Interviewer: The target is the probable chemoreceptor glutamine deamidase CheD from Erysipelotrichaceae, possibly just one domain of it: MKEVVARPGELVIAQQDGIITSYALGSSLGICLYDKEKRVGGYVNSILPENPGAQQNAKYVGDAVMMLYHAMQRYAVHDHQLYAKIIGGAKLFLLPDEDRSKEVGRANIQAAYAALTRLHIPIEGEDVGDMYGRTLHFHIETGIVYIETGNRYVYHI

The starting minibinder is: MKLSEKFSKEEVANEVLNYLEHLARKLGNERLQKFIASVREQLDDEKKRQLIRELVVEFYAYIKDNDKEVAKFVDKALDVLDNLDDDDDDDD

Designer: Every structure here is computed, and every verdict on binding comes from a prediction about the interface rather than a measurement.

Interviewer: The first candidate carries D85H/D86K. How does it compare with the start?

Designer: The pair is predicted to be helpful, and this candidate becomes the current lead. Both positions lie in the binder's acidic tail. D85 forms a salt bridge with target R7, which H85 gives up, and position 86 has no lasting contact before or after. Binder E58 also loses a hydrogen bond to target S27 and its packing against target F93. These losses don't explain a gain. Reducing the tail's negative charge may help, but that is an inference, and neither swap can be credited alone.

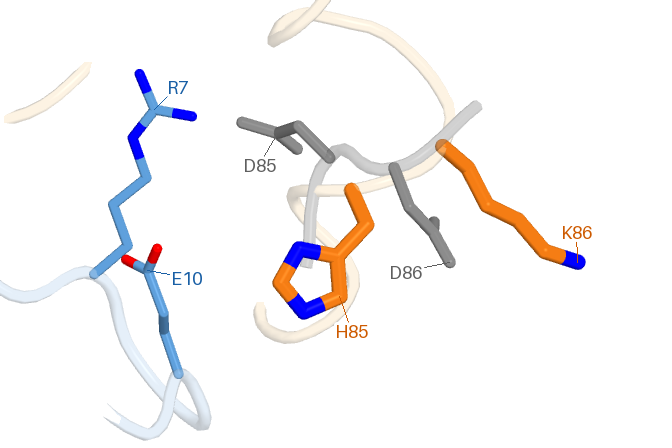
Binder swaps D85H/D86K with target R7 and E10, showing old side chains in gray, new ones in orange and target residues in blue. Throughout, dashed lines are the polar contacts of just the one model drawn; the text follows the consensus of the predictions, so the two can differ.

Interviewer: With those carried forward, what does E58Q do?

Designer: The predicted effect is strongly negative. E58, on the binder's third helix, lies against target K91 and L92, forms a salt bridge with K91, and hydrogen bonds to the backbone of L92 and F93. Glutamine has nearly the same shape but no charge, and with it the binder has no reliable modelled placement. That suggests the charged carboxylate is what suits this target loop.

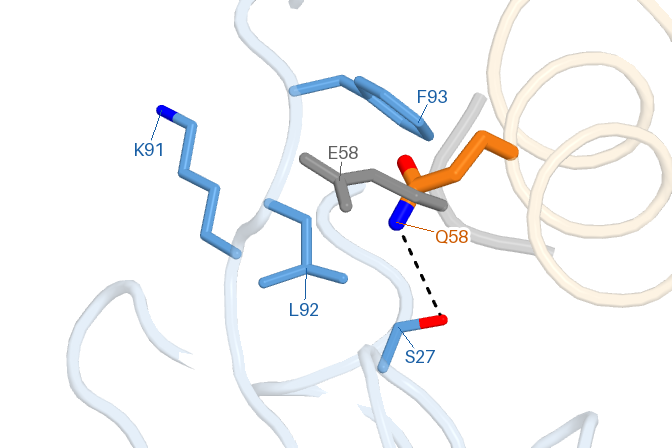
Binder swap E58Q with target S27, K91, L92 and F93.

Interviewer: And the same change a helical turn earlier, E54Q?

Designer: That candidate is expected to be a much weaker binder. Binder E54 rests against target L25, G26 and S28, hydrogen bonding to the backbone of G26, S27 and S28 and to the S28 side chain. A run of backbone NH groups makes a good cradle for a carboxylate, whose oxygens both accept hydrogen bonds. Glutamine turns one of those acceptors into a donor, which may be why the prediction no longer settles on a pose.

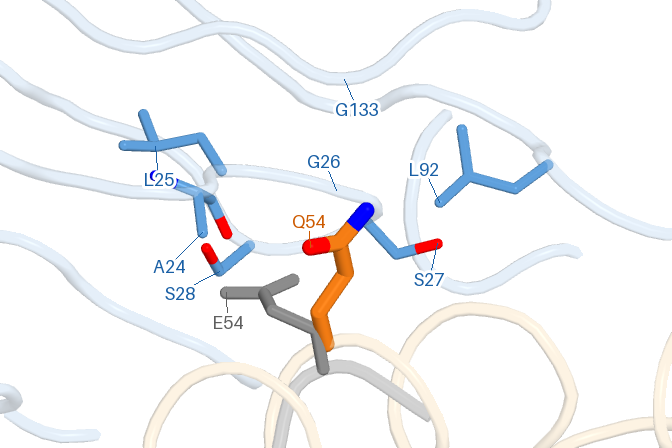
Binder swap E54Q, laid onto the earlier design's pose, with target residues including L25, G26, S27 and S28.

Interviewer: What happens with R31L?

Designer: It is predicted to be very harmful. R31, on the binder's second helix, hydrogen bonds to the backbone of target L92 and lies against target F93. Leucine keeps some hydrophobic bulk, but it is shorter and its side chain cannot donate a hydrogen bond. The resulting pose is too uncertain to read contacts from, so I can only infer that arginine's reach and polar tip matter.

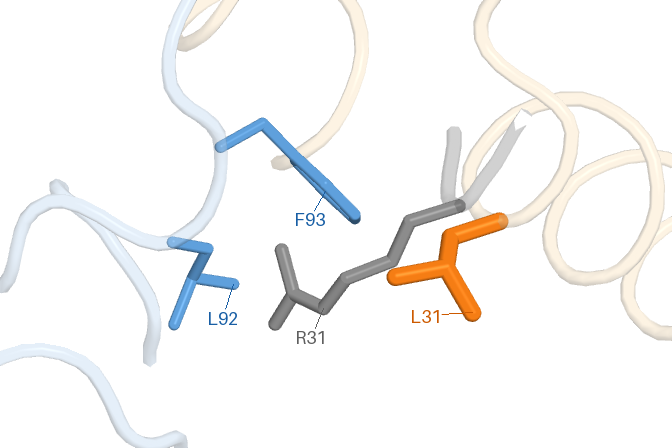
Binder swap R31L with target L92 and F93.

Interviewer: How about F59L, one hydrophobic side chain for another?

Designer: Its predicted effect is negative, though less severe. F59, on the binder's third helix, packs against target F93 and L95, whereas leucine reaches only L95. Binder L27 also loses touch with target L95. There are gains elsewhere: binder E58 recovers its contacts with target S27 and F93, and binder Y60 meets target V104. They apparently don't compensate, so the larger aromatic ring seems the better fit for this hydrophobic patch.

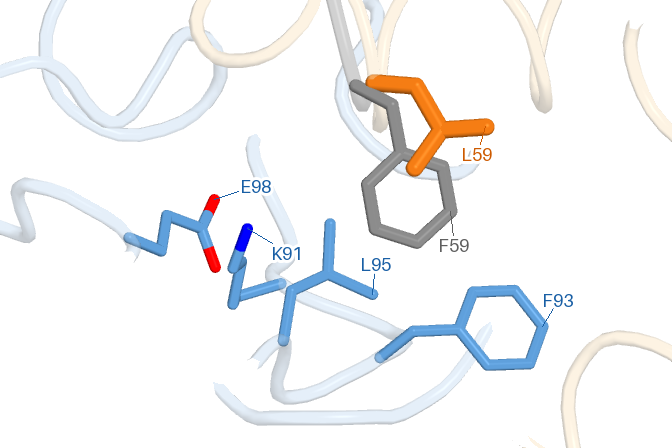
Binder swap F59L with target K91, F93, L95 and E98.

Interviewer: Where does Q50A leave things?

Designer: With a far weaker expected binder than the current lead. Binder Q50, early in the third helix, sits against target P8. Alanine loses that contact and only grazes target Y23 and A24, while binder V57 comes away from target S27. The short side chain probably leaves a gap and loosens the way the helix sits.

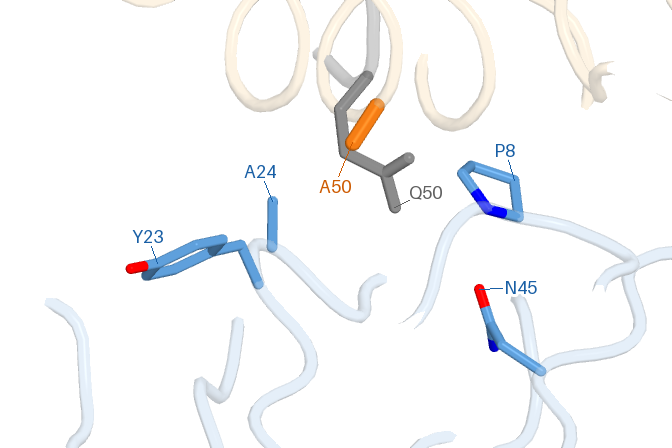
Binder swap Q50A with target P8, Y23, A24 and N45.

Interviewer: What does reversing a charge with E58R do?

Designer: It is predicted to be severely harmful. The binder's glutamate pairs with target K91 and accepts hydrogen bonds from the backbone of target L92 and F93. Arginine would bring a positive charge up to that lysine and offer donors where acceptors are needed. No dependable pose emerges. Together with E58Q, this points to a need for negative charge here.

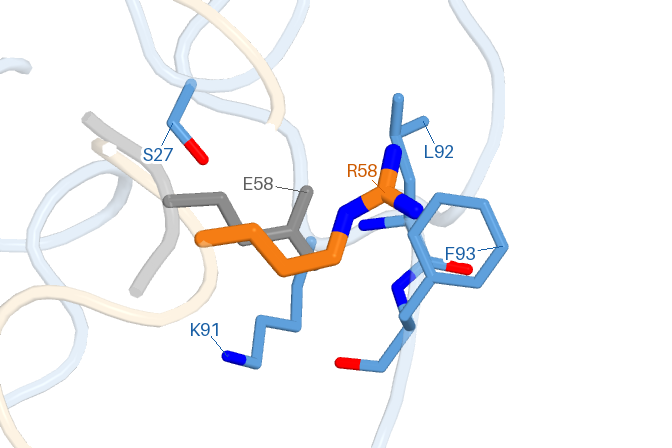
Binder swap E58R, laid onto the earlier design's pose, with target S27, K91, L92 and F93.

Interviewer: How does V39I fare?

Designer: This swap is predicted to be helpful, and it joins D85H/D86K in the current lead. Position 39 is on the binder's second helix, and neither valine nor isoleucine makes a persistent contact with the target. Elsewhere, binder A61 gains packing against target K102, and binder E54 loses packing against target S28 while keeping its hydrogen bonds. The extra carbon might improve the binder's internal packing, but the contacts offer no clear explanation.

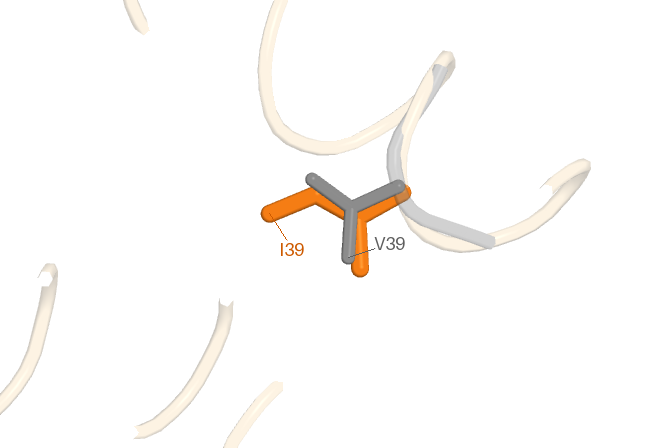
Binder swap V39I, with no target residue close enough to be drawn.

Interviewer: Building on that, what about D82M?

Designer: The candidate is expected to be a stronger binder, so it takes over as the current lead. D82, on the binder's fourth helix, only brushes target P8 and I47. Methionine packs against both, and against target K59 as well. A long, flexible, nonpolar side chain plausibly suits the proline, the isoleucine and the hydrocarbon stretch of the lysine better than a short, charged one does.

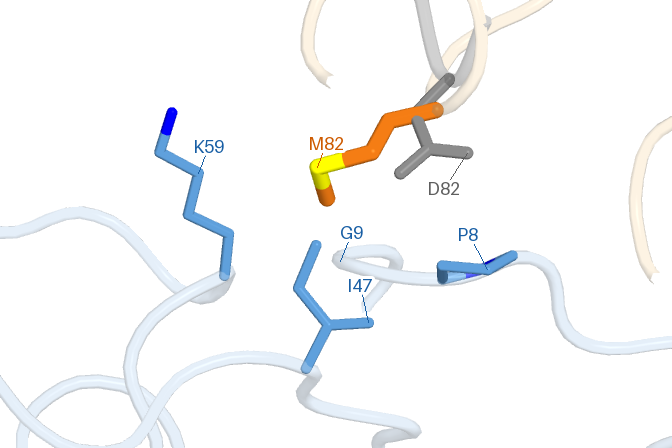
Binder swap D82M with target P8, G9, I47 and K59.

Interviewer: E54D keeps the charge. What is the outcome?

Designer: The predicted effect is heavily negative. Aspartate has the same carboxylate as the binder's glutamate, on a side chain one carbon shorter, and the model cannot place this binder with confidence. The likely reading is that it falls short of the hydrogen bonds to target G26, S27 and S28. This site seems to need reach as well as charge.

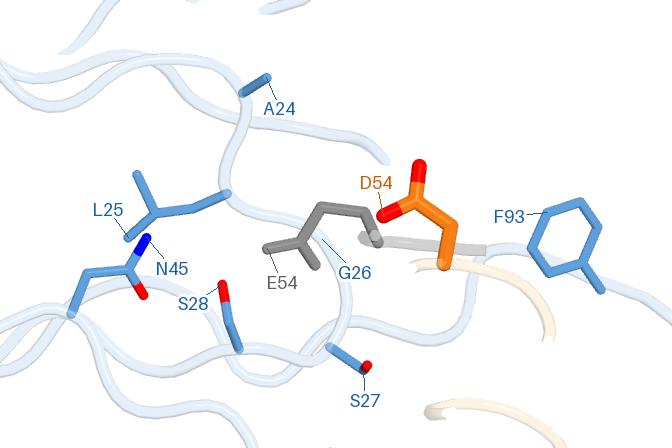
Binder swap E54D with target residues including L25, G26, S27 and S28.

Interviewer: What comes of Y60E?

Designer: A much weaker binder is expected. Y60, on the binder's third helix, lays its ring against target L48. Glutamate scarcely reaches that leucine, and binder V57 loses its packing against target S27. Replacing a broad aromatic surface with a charged group probably leaves this hydrophobic spot poorly covered.

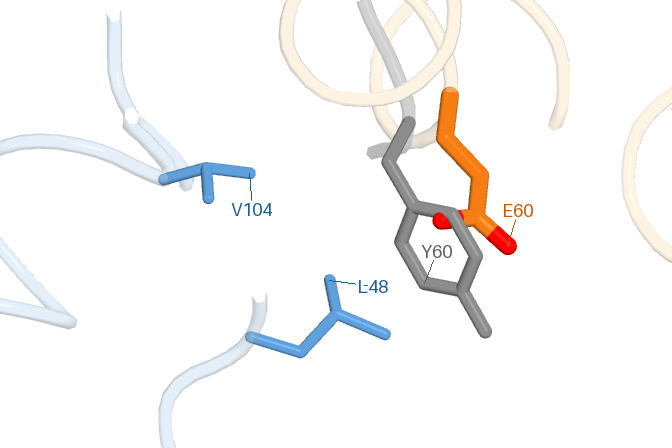
Binder swap Y60E with target L48 and V104.

Interviewer: And putting in an aromatic ring, with E54F?

Designer: That is predicted to be very harmful. Phenylalanine could in principle pack against target L25, as the binder's glutamate does, but it cannot hydrogen bond to target G26, S27 and S28. Its ring may also be too bulky for the site. The prediction yields no trustworthy pose, consistent with a loop that needs a polar partner.

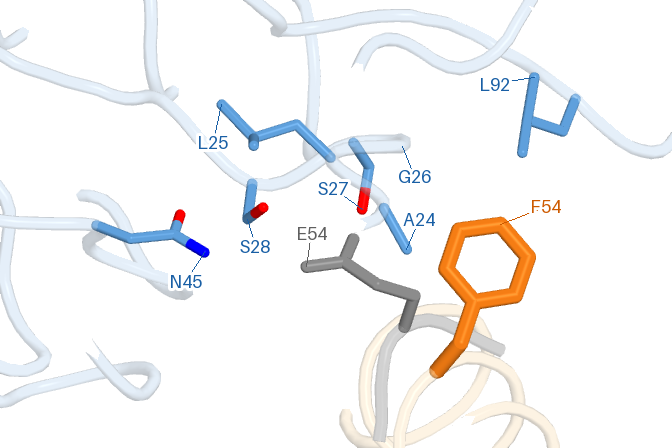
Binder swap E54F with target residues including L25, G26, S27 and S28.

Interviewer: What is the effect of V57A?

Designer: Strongly negative, according to the prediction. Binder V57 sits on the third helix between the glutamates at 54 and 58, packing against target S27 and I47. Alanine makes only glancing contact with those and with target V104. Binder E58 gains a hydrogen bond with target S27 that involves the backbone, while binder Y62 loses contact with target E98. Valine's branched side chain presumably fills a space in the middle of the interface that alanine cannot.

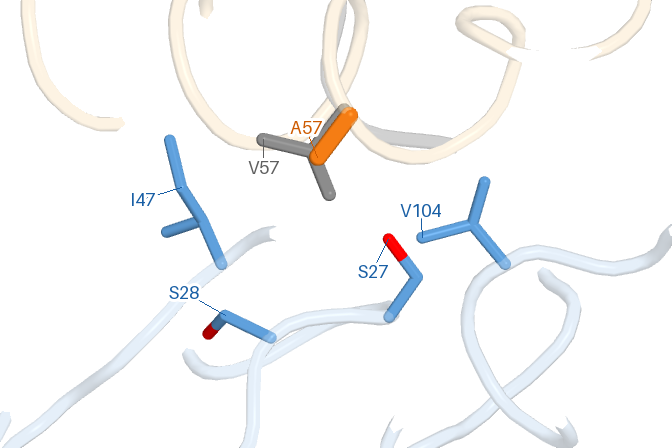
Binder swap V57A with target S27, S28, I47 and V104.

Interviewer: How does E54A compare with the current lead?

Designer: It is expected to bind far more weakly. Alanine removes the binder's carboxylate, leaving no side chain group to hydrogen bond with target G26, S27 and S28, and the pose again becomes uncertain. Since alanine is small and suits a helix, crowding is an unlikely cause. Loss of the glutamate's own interactions is the explanation that fits all the swaps here.

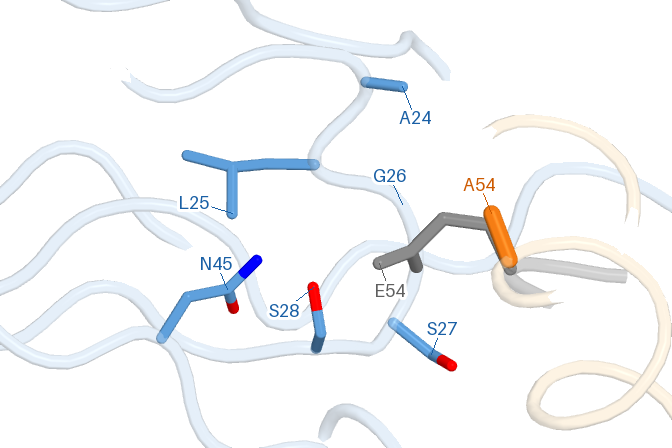
Binder swap E54A with target residues including L25, G26, S27 and S28.

Interviewer: What about the combination N18D/E54D?

Designer: Together they are predicted to be highly harmful. N18, on the binder's first helix, has no stable contact with the target, while binder E54 holds the target loop from G26 to S28. The double swap gives no convincing pose. E54D alone does the same, so it is enough to account for the result. N18D doesn't rescue it, and its own effect is unknown.

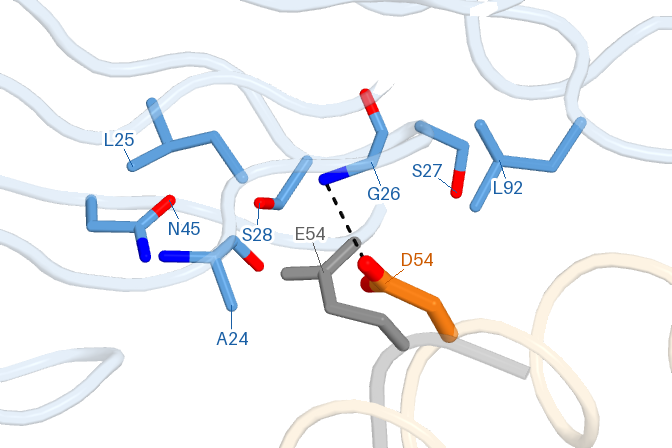
The E54D swap of this candidate with target residues including L25, G26, S27 and S28.

Interviewer: What does E58Q do now that the current lead includes V39I and D82M?

Designer: The predicted effect is still strongly negative. Glutamine cannot reproduce the salt bridge from binder E58 to target K91, and the binder once more lacks a well-defined placement. The gains made elsewhere apparently cannot stand in for that carboxylate.

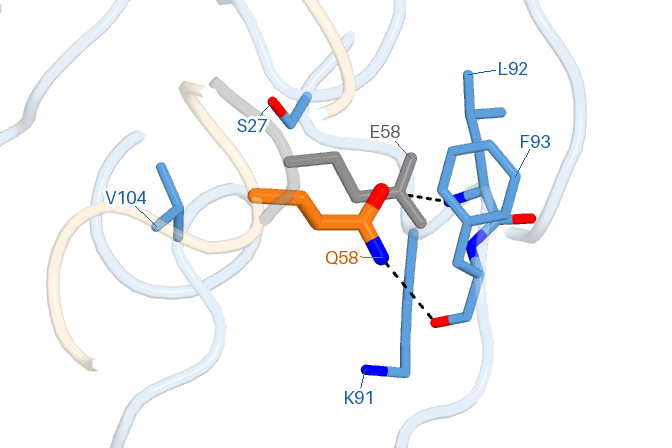
Binder swap E58Q with target S27, K91, L92, F93 and V104.

Interviewer: And K2N?

Designer: It is predicted to be harmless, with no real gain either, so the current lead stays. Position 2 is in the loop at the binder's N-terminus, where neither lysine nor asparagine keeps any contact with the target. That fits a position with little role in the interface.

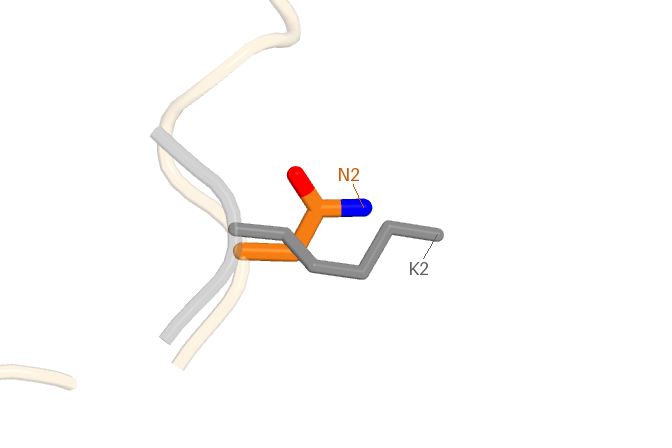
Binder swap K2N, with no target residue close enough to be drawn.

Interviewer: How does A61V turn out?

Designer: The predicted effect is neutral, and the swap is not kept. A61, on the binder's third helix, packs against target K102. Valine retains that contact and adds one with target V104. There seems to be room for a slightly larger side chain, but an added contact doesn't necessarily improve a design.

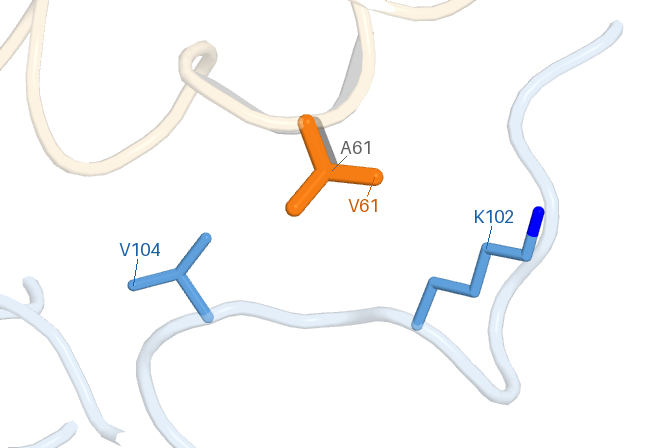
Binder swap A61V with target K102 and V104.

Interviewer: Which design comes out best overall?

Designer: The one carrying V39I/D82M/D85H/D86K. It is expected to be a much stronger binder than the start, and its interface is predicted with confidence. Its sequence is: MKLSEKFSKEEVANEVLNYLEHLARKLGNERLQKFIASIREQLDDEKKRQLIRELVVEFYAYIKDNDKEVAKFVDKALDVLMNLHKDDDDDD

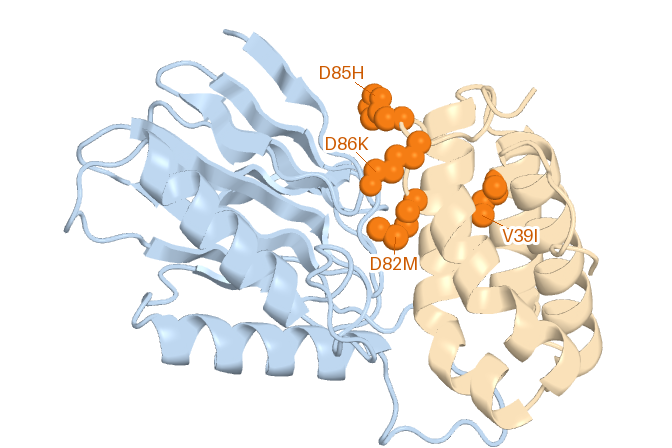
The whole final complex, with the target in pale blue, the binder in pale orange and the side chains that differ from the start as orange spheres.

Interviewer: So what does this target want from a binder?

Designer: The predictions favor a helix carrying two glutamates. Binder E54 meets the backbone of target G26, S27 and S28, and binder E58 meets target K91 and the backbone of L92 and F93. Binder R31 adds a long hydrogen bond donor for the backbone of target L92.

Around those, the predictions favor side chains large enough to fill the surface: binder V57 against target S27 and I47, an aromatic F59 against target F93 and L95, Y60 against target L48, and a long, nonpolar M82 against target P8, I47 and K59. Glutamine is preferred to alanine at binder position 50, and in the final model it hydrogen bonds to the backbone of target Y23. Isoleucine at binder position 39 and the less acidic tail are also favored, for reasons the contacts leave open, while binder positions 2 and 61 tolerate the swaps tried.

The predictions argue against neutralizing either glutamate, shortening E54, reversing the charge of E58 or replacing R31 with leucine. They also discourage shrinking binder residues 50, 57 and 59, or trading the ring of binder Y60 for an acid.